# Replacing side chains in a nanobody against a Fur family regulator

The target was a Fur family ferric uptake transcriptional regulator from Cyclobacteriaceae.

Target sequence: MGNTIARTKILKIISLAKHPVNYSGIKDLVGNSFSRVTIYRMLIRLEKESLIYRFPDLKGDFRYSICSGSEETTPNNHFQCTVCDTVYKLEREPIEVSIPDDYLVHTVQVLTAGICPECKIFKEN

Starting nanobody, numbered sequentially along the chain: QVQLVESGGGLVQAGGSLRLSCAASGFTVSSYDMYWYRQAPGKEREWVAAILWIGDRTEYADSVKGRFTISRDNAKNTVYLQMNSLKPEDTAVYYCYVYRSNSYWGQGTQVTVSA

The predicted pose of the binder on its target:
Amino acid sequence: MGNTIARTKILKIISLAKHPVNYSGIKDLVGNSFSRVTIYRMLIRLEKESLIYRFPDLKGDFRYSICSGSEETTPNNHFQCTVCDTVYKLEREPIEVSIPDDYLVHTVQVLTAGICPECKIFKEN
Amino acid sequence: QVQLVESGGGLVQAGGSLRLSCAASGFTVSSYDMYWYRQAPGKEREWVAAILWIGDRTEYADSVKGRFTISRDNAKNTVYLQMNSLKPEDTAVYYCYVYRSNSYWGQGTQVTVSA
Repeated sequence: MGNTIARTKILKIISLAKHPVNYSGIKDLVGNSFSRVTIYRMLIRLEKESLIYRFPDLKGDFRYSICSGSEETTPNNHFQCTVCDTVYKLEREPIEVSIPDDYLVHTVQVLTAGICPECKIFKEN
Repeated sequence: QVQLVESGGGLVQAGGSLRLSCAASGFTVSSYDMYWYRQAPGKEREWVAAILWIGDRTEYADSVKGRFTISRDNAKNTVYLQMNSLKPEDTAVYYCYVYRSNSYWGQGTQVTVSA
């Protein structure tokens, strides 16, 4: 019962988030109802079920986002602002990556660093 | 840089009212879900209210439904918590919260409700 509730709540948080979510955000949004161990167990389970994926941001903090309905080898395109630290998922910006033919690719994660539109506007003012 | 600054706390008699304000900077409050949390002495922080960016939908903890109202003023980039019919059990530090790729908490404002 408790694990089903935690799984559902964590998945909902990740699926409704505007940006890929780190552990700190998940913890704060679920509140103190679930231990750190419970949260990580659910994240591992959701990843094993191919419902979410994770990637490290520029500071090595893991971010979690919903897997698309497309193929698992579709590149996940992300942008992290070096001013506000916001990590964006660029869902409609396809990326092509060249890997030698003798490698079997399971996943591609791309993280670009720079200044996001909101911070660019603030900087210009 | 995201900042949240709460104000409006204080001492009030039971049955009274207070209005808390959360002034935000570094982002647009209408673009994110905004939350109020509270923490009573010796207790864990608990969720109180939310205002969702899609549809301006509001949600409340059962303990405050009908007494508290969350709202926002987009022109002032500020979120409010109107607290009516206050009870001693509402005594806590109240925190404004947003998740914008990272968690951001205000410093909190003390609300004390005397019998």

All structures and outcomes here were predicted by computer, and none was measured in an experiment.

## Round 1: Trp53Tyr and Tyr97Phe

In the Trp53Tyr/Tyr97Phe variant, predicted recognition of the target was about equal to that of the starting design, which remained the template. In CDR2, Trp53 had rested against target Lys18, which the smaller tyrosine only grazed. In CDR3, Phe97 kept the tyrosine's packing against target Asp28 but not Leu29. Both positions stayed aromatic, perhaps limiting the cost.

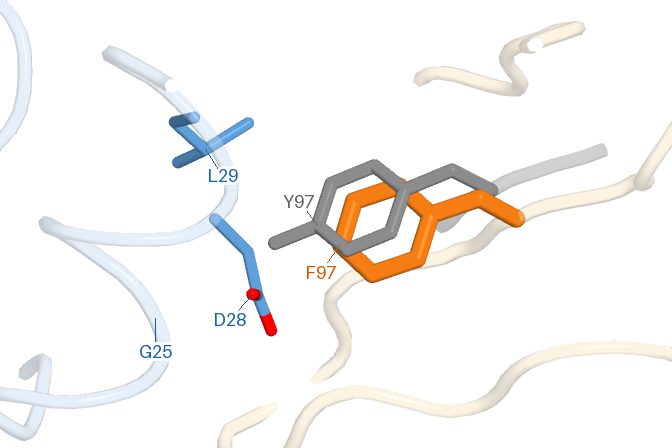
Tyr97Phe, with the old side chain gray, the new one orange, and target Gly25, Asp28 and Leu29 blue. In every panel, a dashed line is a polar contact in that particular model; the discussion ignores those that don't recur across predictions.

## Round 2: Tyr97Leu and Asn102Leu

In the model, Tyr97Leu with Asn102Leu appeared to leave the nanobody far worse at binding than the template. No reliable complex emerged. The replacements removed the ring lying against target Asp28 and Leu29 and the CDR3 amide that hydrogen-bonded to target Asn22 and Arg63. Either loss could have mattered.

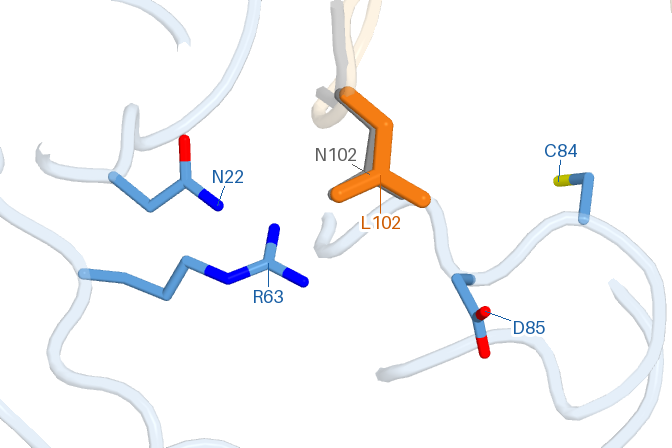
Asn102Leu beside target Asn22, Arg63, Cys84 and Asp85.

## Round 3: Ser31Glu and Asn102Leu

Judged against the template, the Ser31Glu/Asn102Leu variant's predicted hold was far looser. Its placement was uncertain. Ser31 in CDR1 had bonded to target Lys18 through its own backbone, which glutamate retains, so suspicion fell on Leu102 in its polar surroundings, although that replacement was never tested alone.

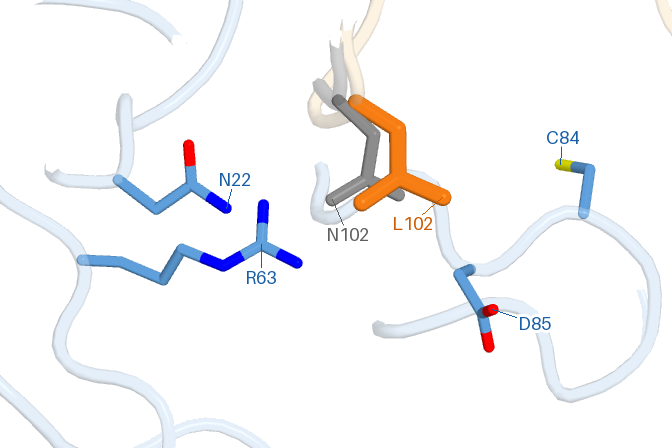
Asn102Leu near target Asn22 and Arg63.

## Round 4: Tyr32Asp and Ser101His

All told, the Tyr32Asp/Ser101His variant was predicted to bind much more weakly than the template. In CDR1, Asp32 kept the hydrogen bond to target His19 but lost the ring's packing against Lys18.

In CDR3, Ser101 had nestled against target His19 and Thr86, bonding to Arg63 and the Val87 backbone. Histidine instead reached target Asp85 and the Cys84 backbone, while binder Asn102 lost its hydrogen bonds. The larger ring probably did not fit the serine's niche.

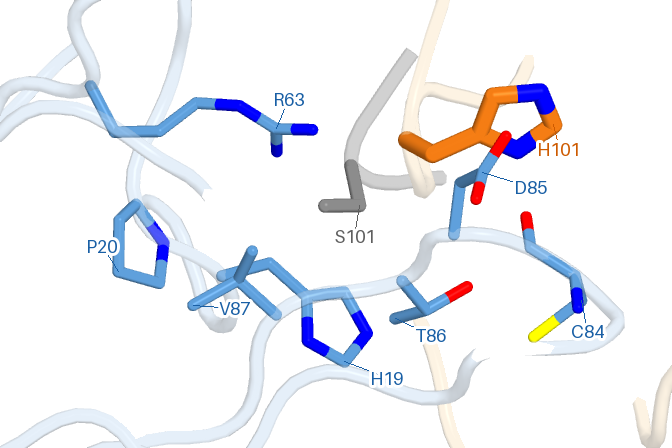
Ser101His among target His19, Arg63, Cys84, Asp85, Thr86 and Val87.

## Round 5: Tyr99Asp and Asn102Asp

In the Tyr99Asp/Asn102Asp variant, computed recognition was far poorer than in the template, with no dependable binding mode. Tyr99 in CDR3 had covered target Val21, Asn22, Gly25 and Leu29 and hydrogen-bonded to Asn22. Aspartate could hardly span that surface, and added negative charge may have been unwelcome near target Asp61 and Asp85.

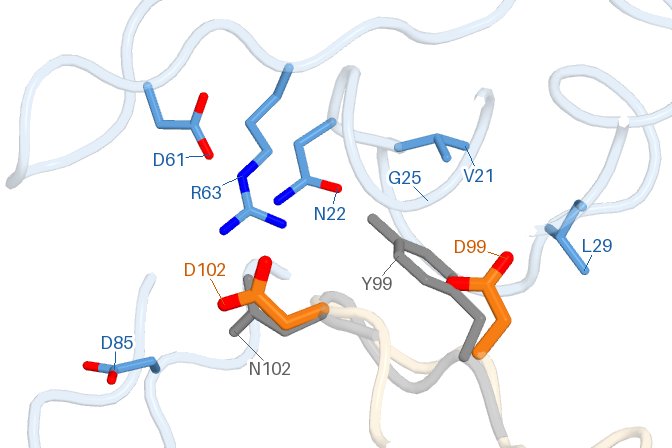
Tyr99Asp and Asn102Asp overlaid on the template's pose, with target Val21, Asn22, Asp61, Arg63 and Asp85.

## Round 6: Ser31Asn and Ser101Ala

As modelled, Ser31Asn with Ser101Ala left the nanobody much worse at binding than the template. The complex was too uncertain to interpret. Alanine is small but lacks the hydroxyl that Ser101 had offered target Arg63 and Val87, suggesting that size alone was insufficient, though Asn31 may have contributed.

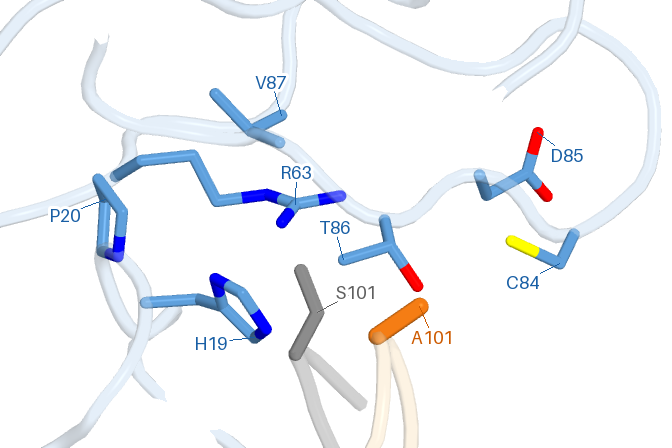
Ser101Ala with target His19, Arg63, Thr86 and Val87.

## Round 7: Tyr32Asp and Tyr104Leu

Compared with the template, the Tyr32Asp/Tyr104Leu variant's expected hold was much looser. It found no convincing position on the target. Tyr104 in CDR3 had only brushed target Cys84, so losing the binder's Tyr32 ring from target Lys18 seemed the likelier cause.

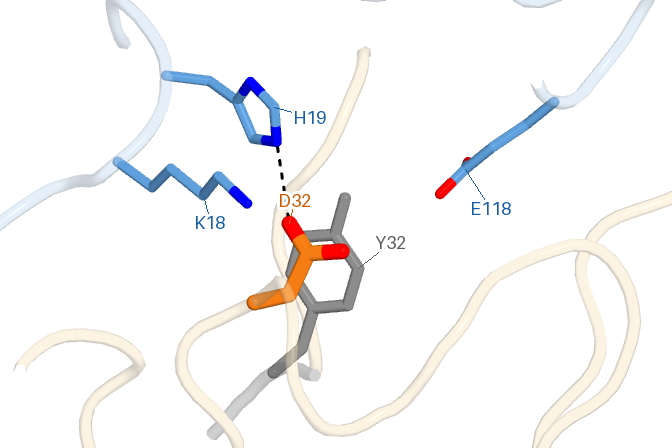
Tyr32Asp beside target Lys18, His19 and Glu118.

## Round 8: Tyr35Lys and Ser103Ala

Overall, the Tyr35Lys/Ser103Ala variant was computed to bind far more weakly than the template, and could not be placed reliably. Lysine put a charge where a CDR1 ring had met the hydrophobic target Leu29. Alanine removed a CDR3 hydroxyl bonded to target Asp28. Both were plausible penalties.

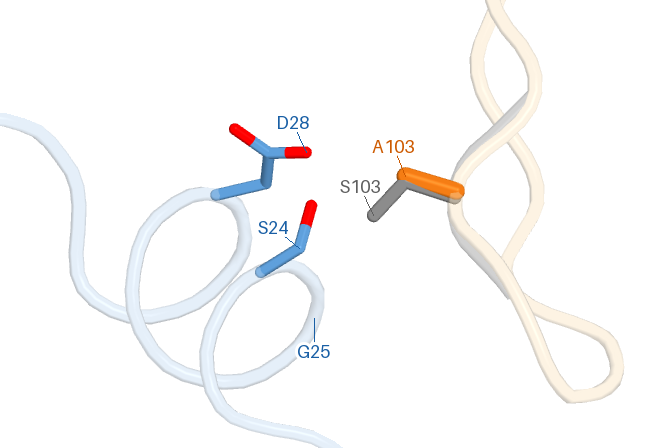
Ser103Ala overlaid on the template's pose, with target Ser24, Gly25 and Asp28.

## Round 9: Tyr35Trp and Trp53Gln

In the Tyr35Trp/Trp53Gln variant, predicted recognition was poorer than in the template. Trp35 still leaned on target Leu29, but Gln53 made no lasting contact where tryptophan had met target Lys18. Aromatic faces suit lysine's long, positive side chain, so that loss may explain the decline, as might extra bulk at binder position 35.

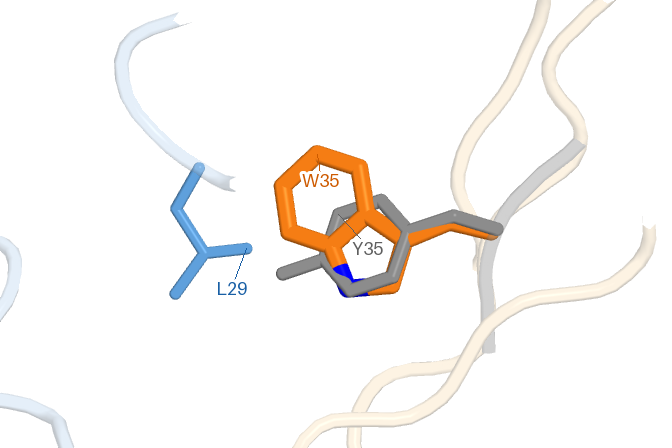
Tyr35Trp next to target Leu29.

## Round 10: Asp33Asn and Arg57Pro

In the model, Asp33Asn with Arg57Pro appeared to make the nanobody better at binding, and this variant became the template. Neither original residue had touched the target consistently. Asn33 in CDR1 now hydrogen-bonded to the backbone of target Leu16, plausibly because an amide can donate to a carbonyl whereas a carboxylate cannot. Pro57 in CDR2 made no lasting contact.

Elsewhere, binder Tyr37 and Trp53 gained bonds to the target backbone at Leu29 and Leu16, respectively, and binder Glu59 formed a salt bridge with target Lys12. Some CDR3 contacts lapsed, suggesting that the interface had resettled.

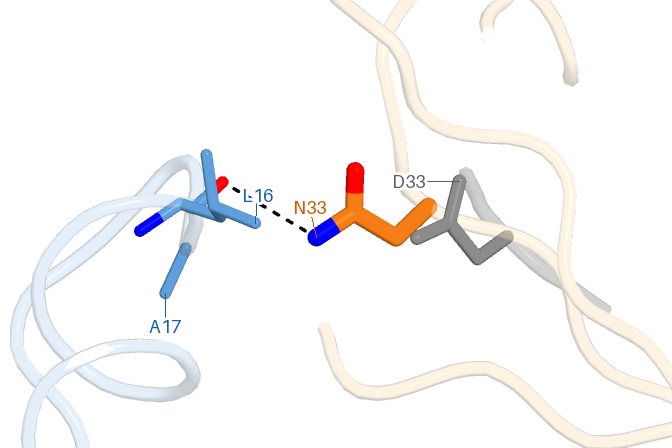
Asp33Asn beside target Leu16 and Ala17.

## Round 11: Ser31Gly and Tyr97Ile

Judged against the new template, the Ser31Gly/Tyr97Ile variant's predicted hold was far looser. No trustworthy arrangement emerged. Ser31 had by now only skimmed target Lys18, whereas Tyr97 lay against target Asp28 and Leu29. Branched isoleucine, like leucine earlier, may have substituted poorly for a flat ring.

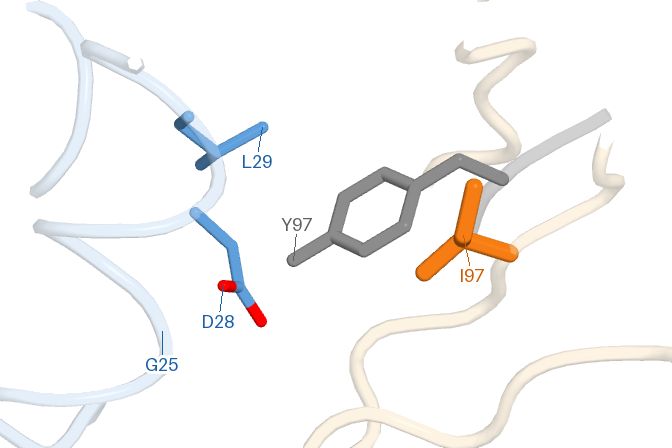
Tyr97Ile with target Gly25, Asp28 and Leu29.

## Round 12: Tyr32Phe and Tyr35Lys

All told, the Tyr32Phe/Tyr35Lys variant was expected to bind much more weakly than the template. Its orientation was unresolved. Phenylalanine kept the ring but lacked the hydroxyl for bonding to target His19, and lysine again brought charge to the position facing target Leu29. Their effects could not be separated.

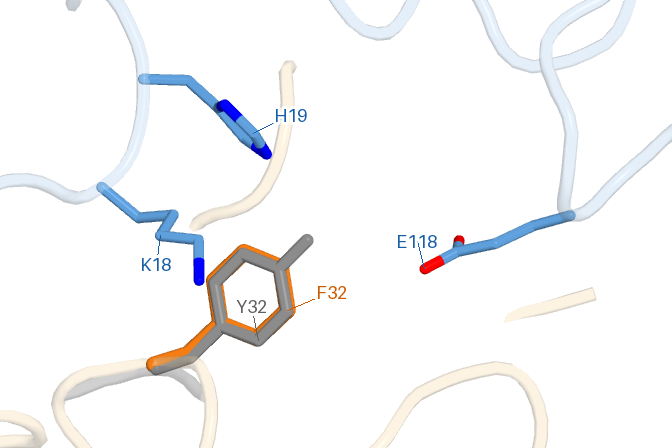
Tyr32Phe overlaid on the template's pose, with target Lys18, His19 and Glu118.

## Round 13: Tyr32Phe and Tyr97Asn

In the Tyr32Phe/Tyr97Asn variant, modelled recognition was far poorer than in the template, without a credible complex. The hydroxyl facing target His19 was again missing, and small, polar Asn97 probably could not replace a ring against target Asp28 and Leu29.

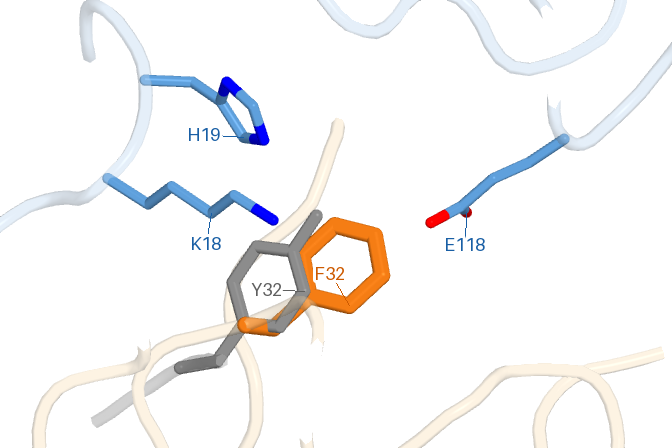
Tyr32Phe near target Lys18, His19 and Glu118.

## Round 14: Ser31Asn and Ser103Asn

In the prediction, Ser31Asn with Ser103Asn left the nanobody far worse at binding than the template. Asn31 merely grazed target Lys18 and Glu118. Asn103 kept the bond to target Asp28 and added packing and hydrogen bonds with Ser24, while binder Tyr37 lost its bond to the target Leu29 backbone. These contacts did not readily explain so large a decline.

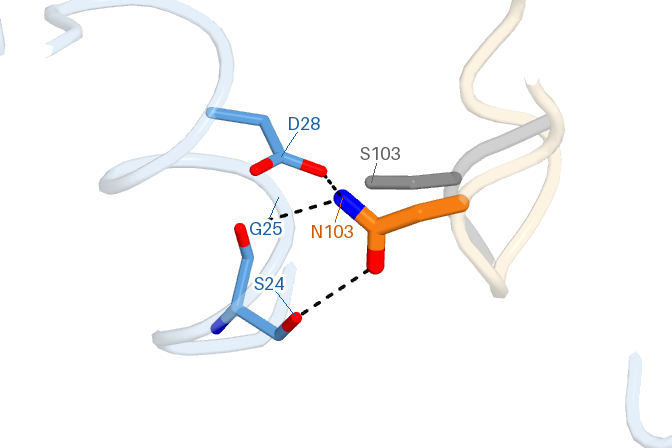
Ser103Asn beside target Ser24, Gly25 and Asp28.

## Round 15: Tyr32His and Ser103Asn

Relative to the template, the Tyr32His/Ser103Asn variant's computed hold was much looser. Its placement was unreliable. Histidine may have been too short to reproduce tyrosine's contacts with target Lys18 and His19, but Asn103, shared with the previous round, was also suspect.

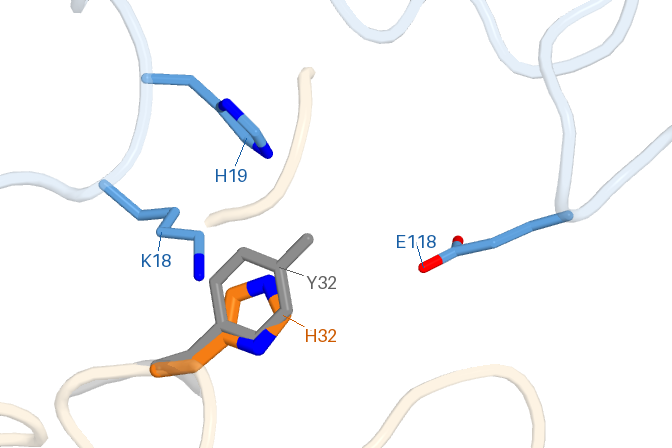
Tyr32His overlaid on the template's pose, with target Lys18, His19 and Glu118.

## Round 16: Ile54Arg and Pro57Arg

Overall, the Ile54Arg/Pro57Arg variant was predicted to bind more weakly than the template. Neither CDR2 position touched the target consistently before or after, so contacts offered no explanation. Proline may have steadied the loop, or the added positive charge may have been unfavorable.

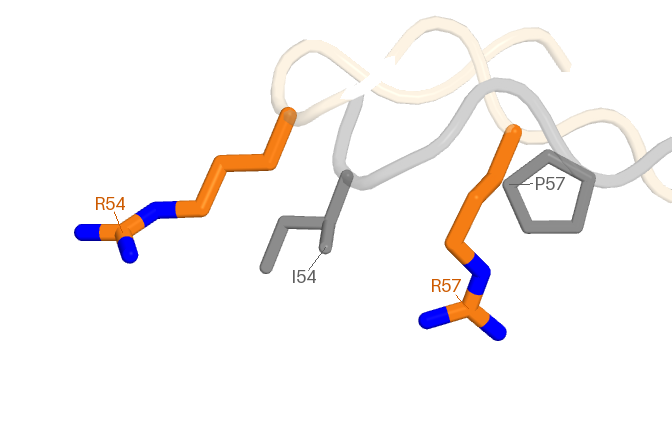
Ile54Arg and Pro57Arg, with no target residue close enough to draw.

## Round 17: Ser31Gly and Tyr97Phe

In the Ser31Gly/Tyr97Phe variant, predicted recognition improved over the template, and both replacements were carried forward. Gly31 still brushed target Lys18 and Phe97 still lay against target Asp28 and Leu29, leaving the gain unexplained. However, this variant differed from that of round 11 only at position 97, so the model strongly preferred phenylalanine to isoleucine there.

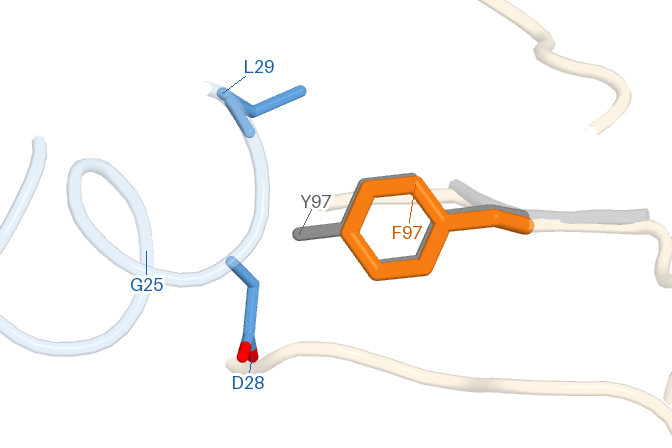
Tyr97Phe with target Gly25, Asp28 and Leu29.

## Round 18: Gly31Ser and Leu52Tyr

In the model, Gly31Ser with Leu52Tyr appeared to leave the nanobody better at binding, and the variant became the template. The restored Ser31, like glycine, only skimmed target Lys18. In CDR2, Leu52 had scarcely reached target Leu16, whereas the longer tyrosine settled against it. That hydrophobic contact was the likelier source of the gain.

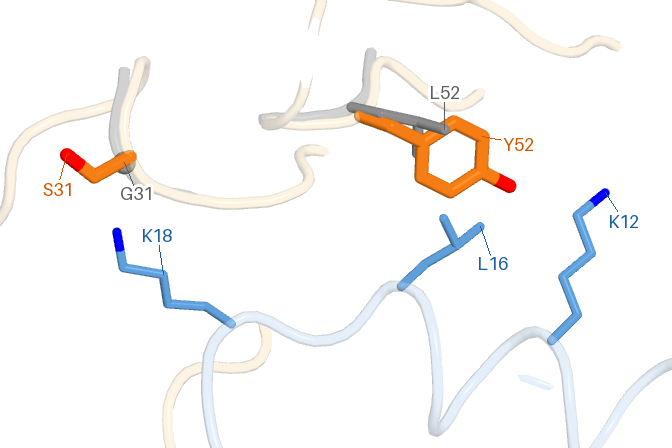
Leu52Tyr and Gly31Ser with target Lys12, Leu16 and Lys18.

## Round 19: Asn33Lys and Arg100Leu

Judged against that template, the Asn33Lys/Arg100Leu variant's predicted hold was far looser, and it was set aside. No dependable complex emerged. Lysine replaced the short amide bonded to the target Leu16 backbone, and leucine could not maintain the CDR3 salt bridge with target Glu118. Either could have been responsible.

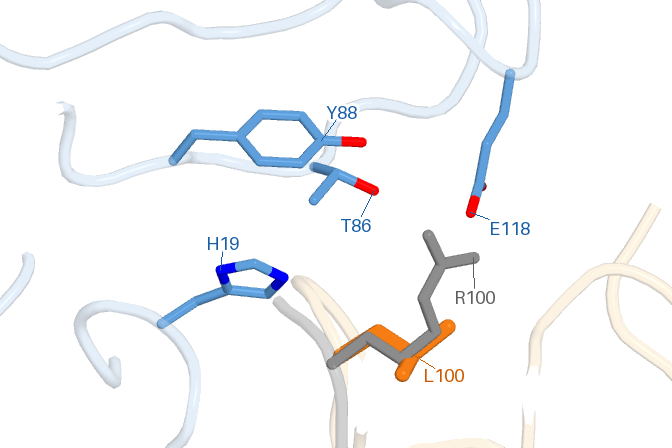
Arg100Leu overlaid on the template's pose, with target His19, Thr86, Tyr88 and Glu118.

## The resulting design

The best design came from round 18 and was predicted to bind far better than the start. It carried Asp33Asn, Leu52Tyr, Arg57Pro and Tyr97Phe.

Final sequence: QVQLVESGGGLVQAGGSLRLSCAASGFTVSSYNMYWYRQAPGKEREWVAAIYWIGDPTEYADSVKGRFTISRDNAKNTVYLQMNSLKPEDTAVYYCFVYRSNSYWGQGTQVTVSA

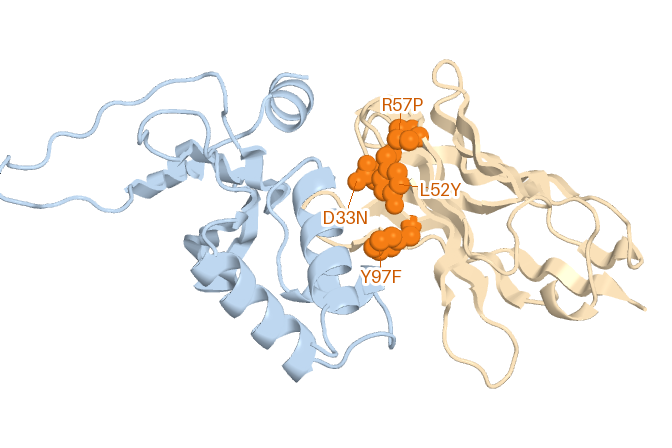
The final complex, with the target pale blue, the binder pale orange and the side chains differing from the start as orange spheres.

## What this target wants from a binder

The predictions favored aromatic binder residues along two target stretches: Tyr32, Tyr52 and Trp53 against target Leu16 to His19, and Tyr35, Tyr37, Phe97, Tyr99 and Trp105 against target Val21 to Leu29.

Small polar side chains supplied hydrogen bonds, from Asn33 to the target Leu16 backbone, Ser101 to the target Val87 backbone, and Ser103 to target Asp28. Binder Glu59 and Arg100 paired with target Lys12 and Glu118, and framework Glu44 bonded to target Asn32. Binder Pro57 and Asn102 also seemed worth keeping, although neither was among the final contacts.

The predictions disfavored variants with nonaromatic residues at binder positions 35, 53, 97 or 99, and every variant that replaced Tyr32, Arg100, Ser101, Asn102 or Ser103. Because replacements came in pairs, most of these preferences remained inferences. The favored approach preserved the polar CDR3 residues and the existing rings while extending contact toward target Leu16.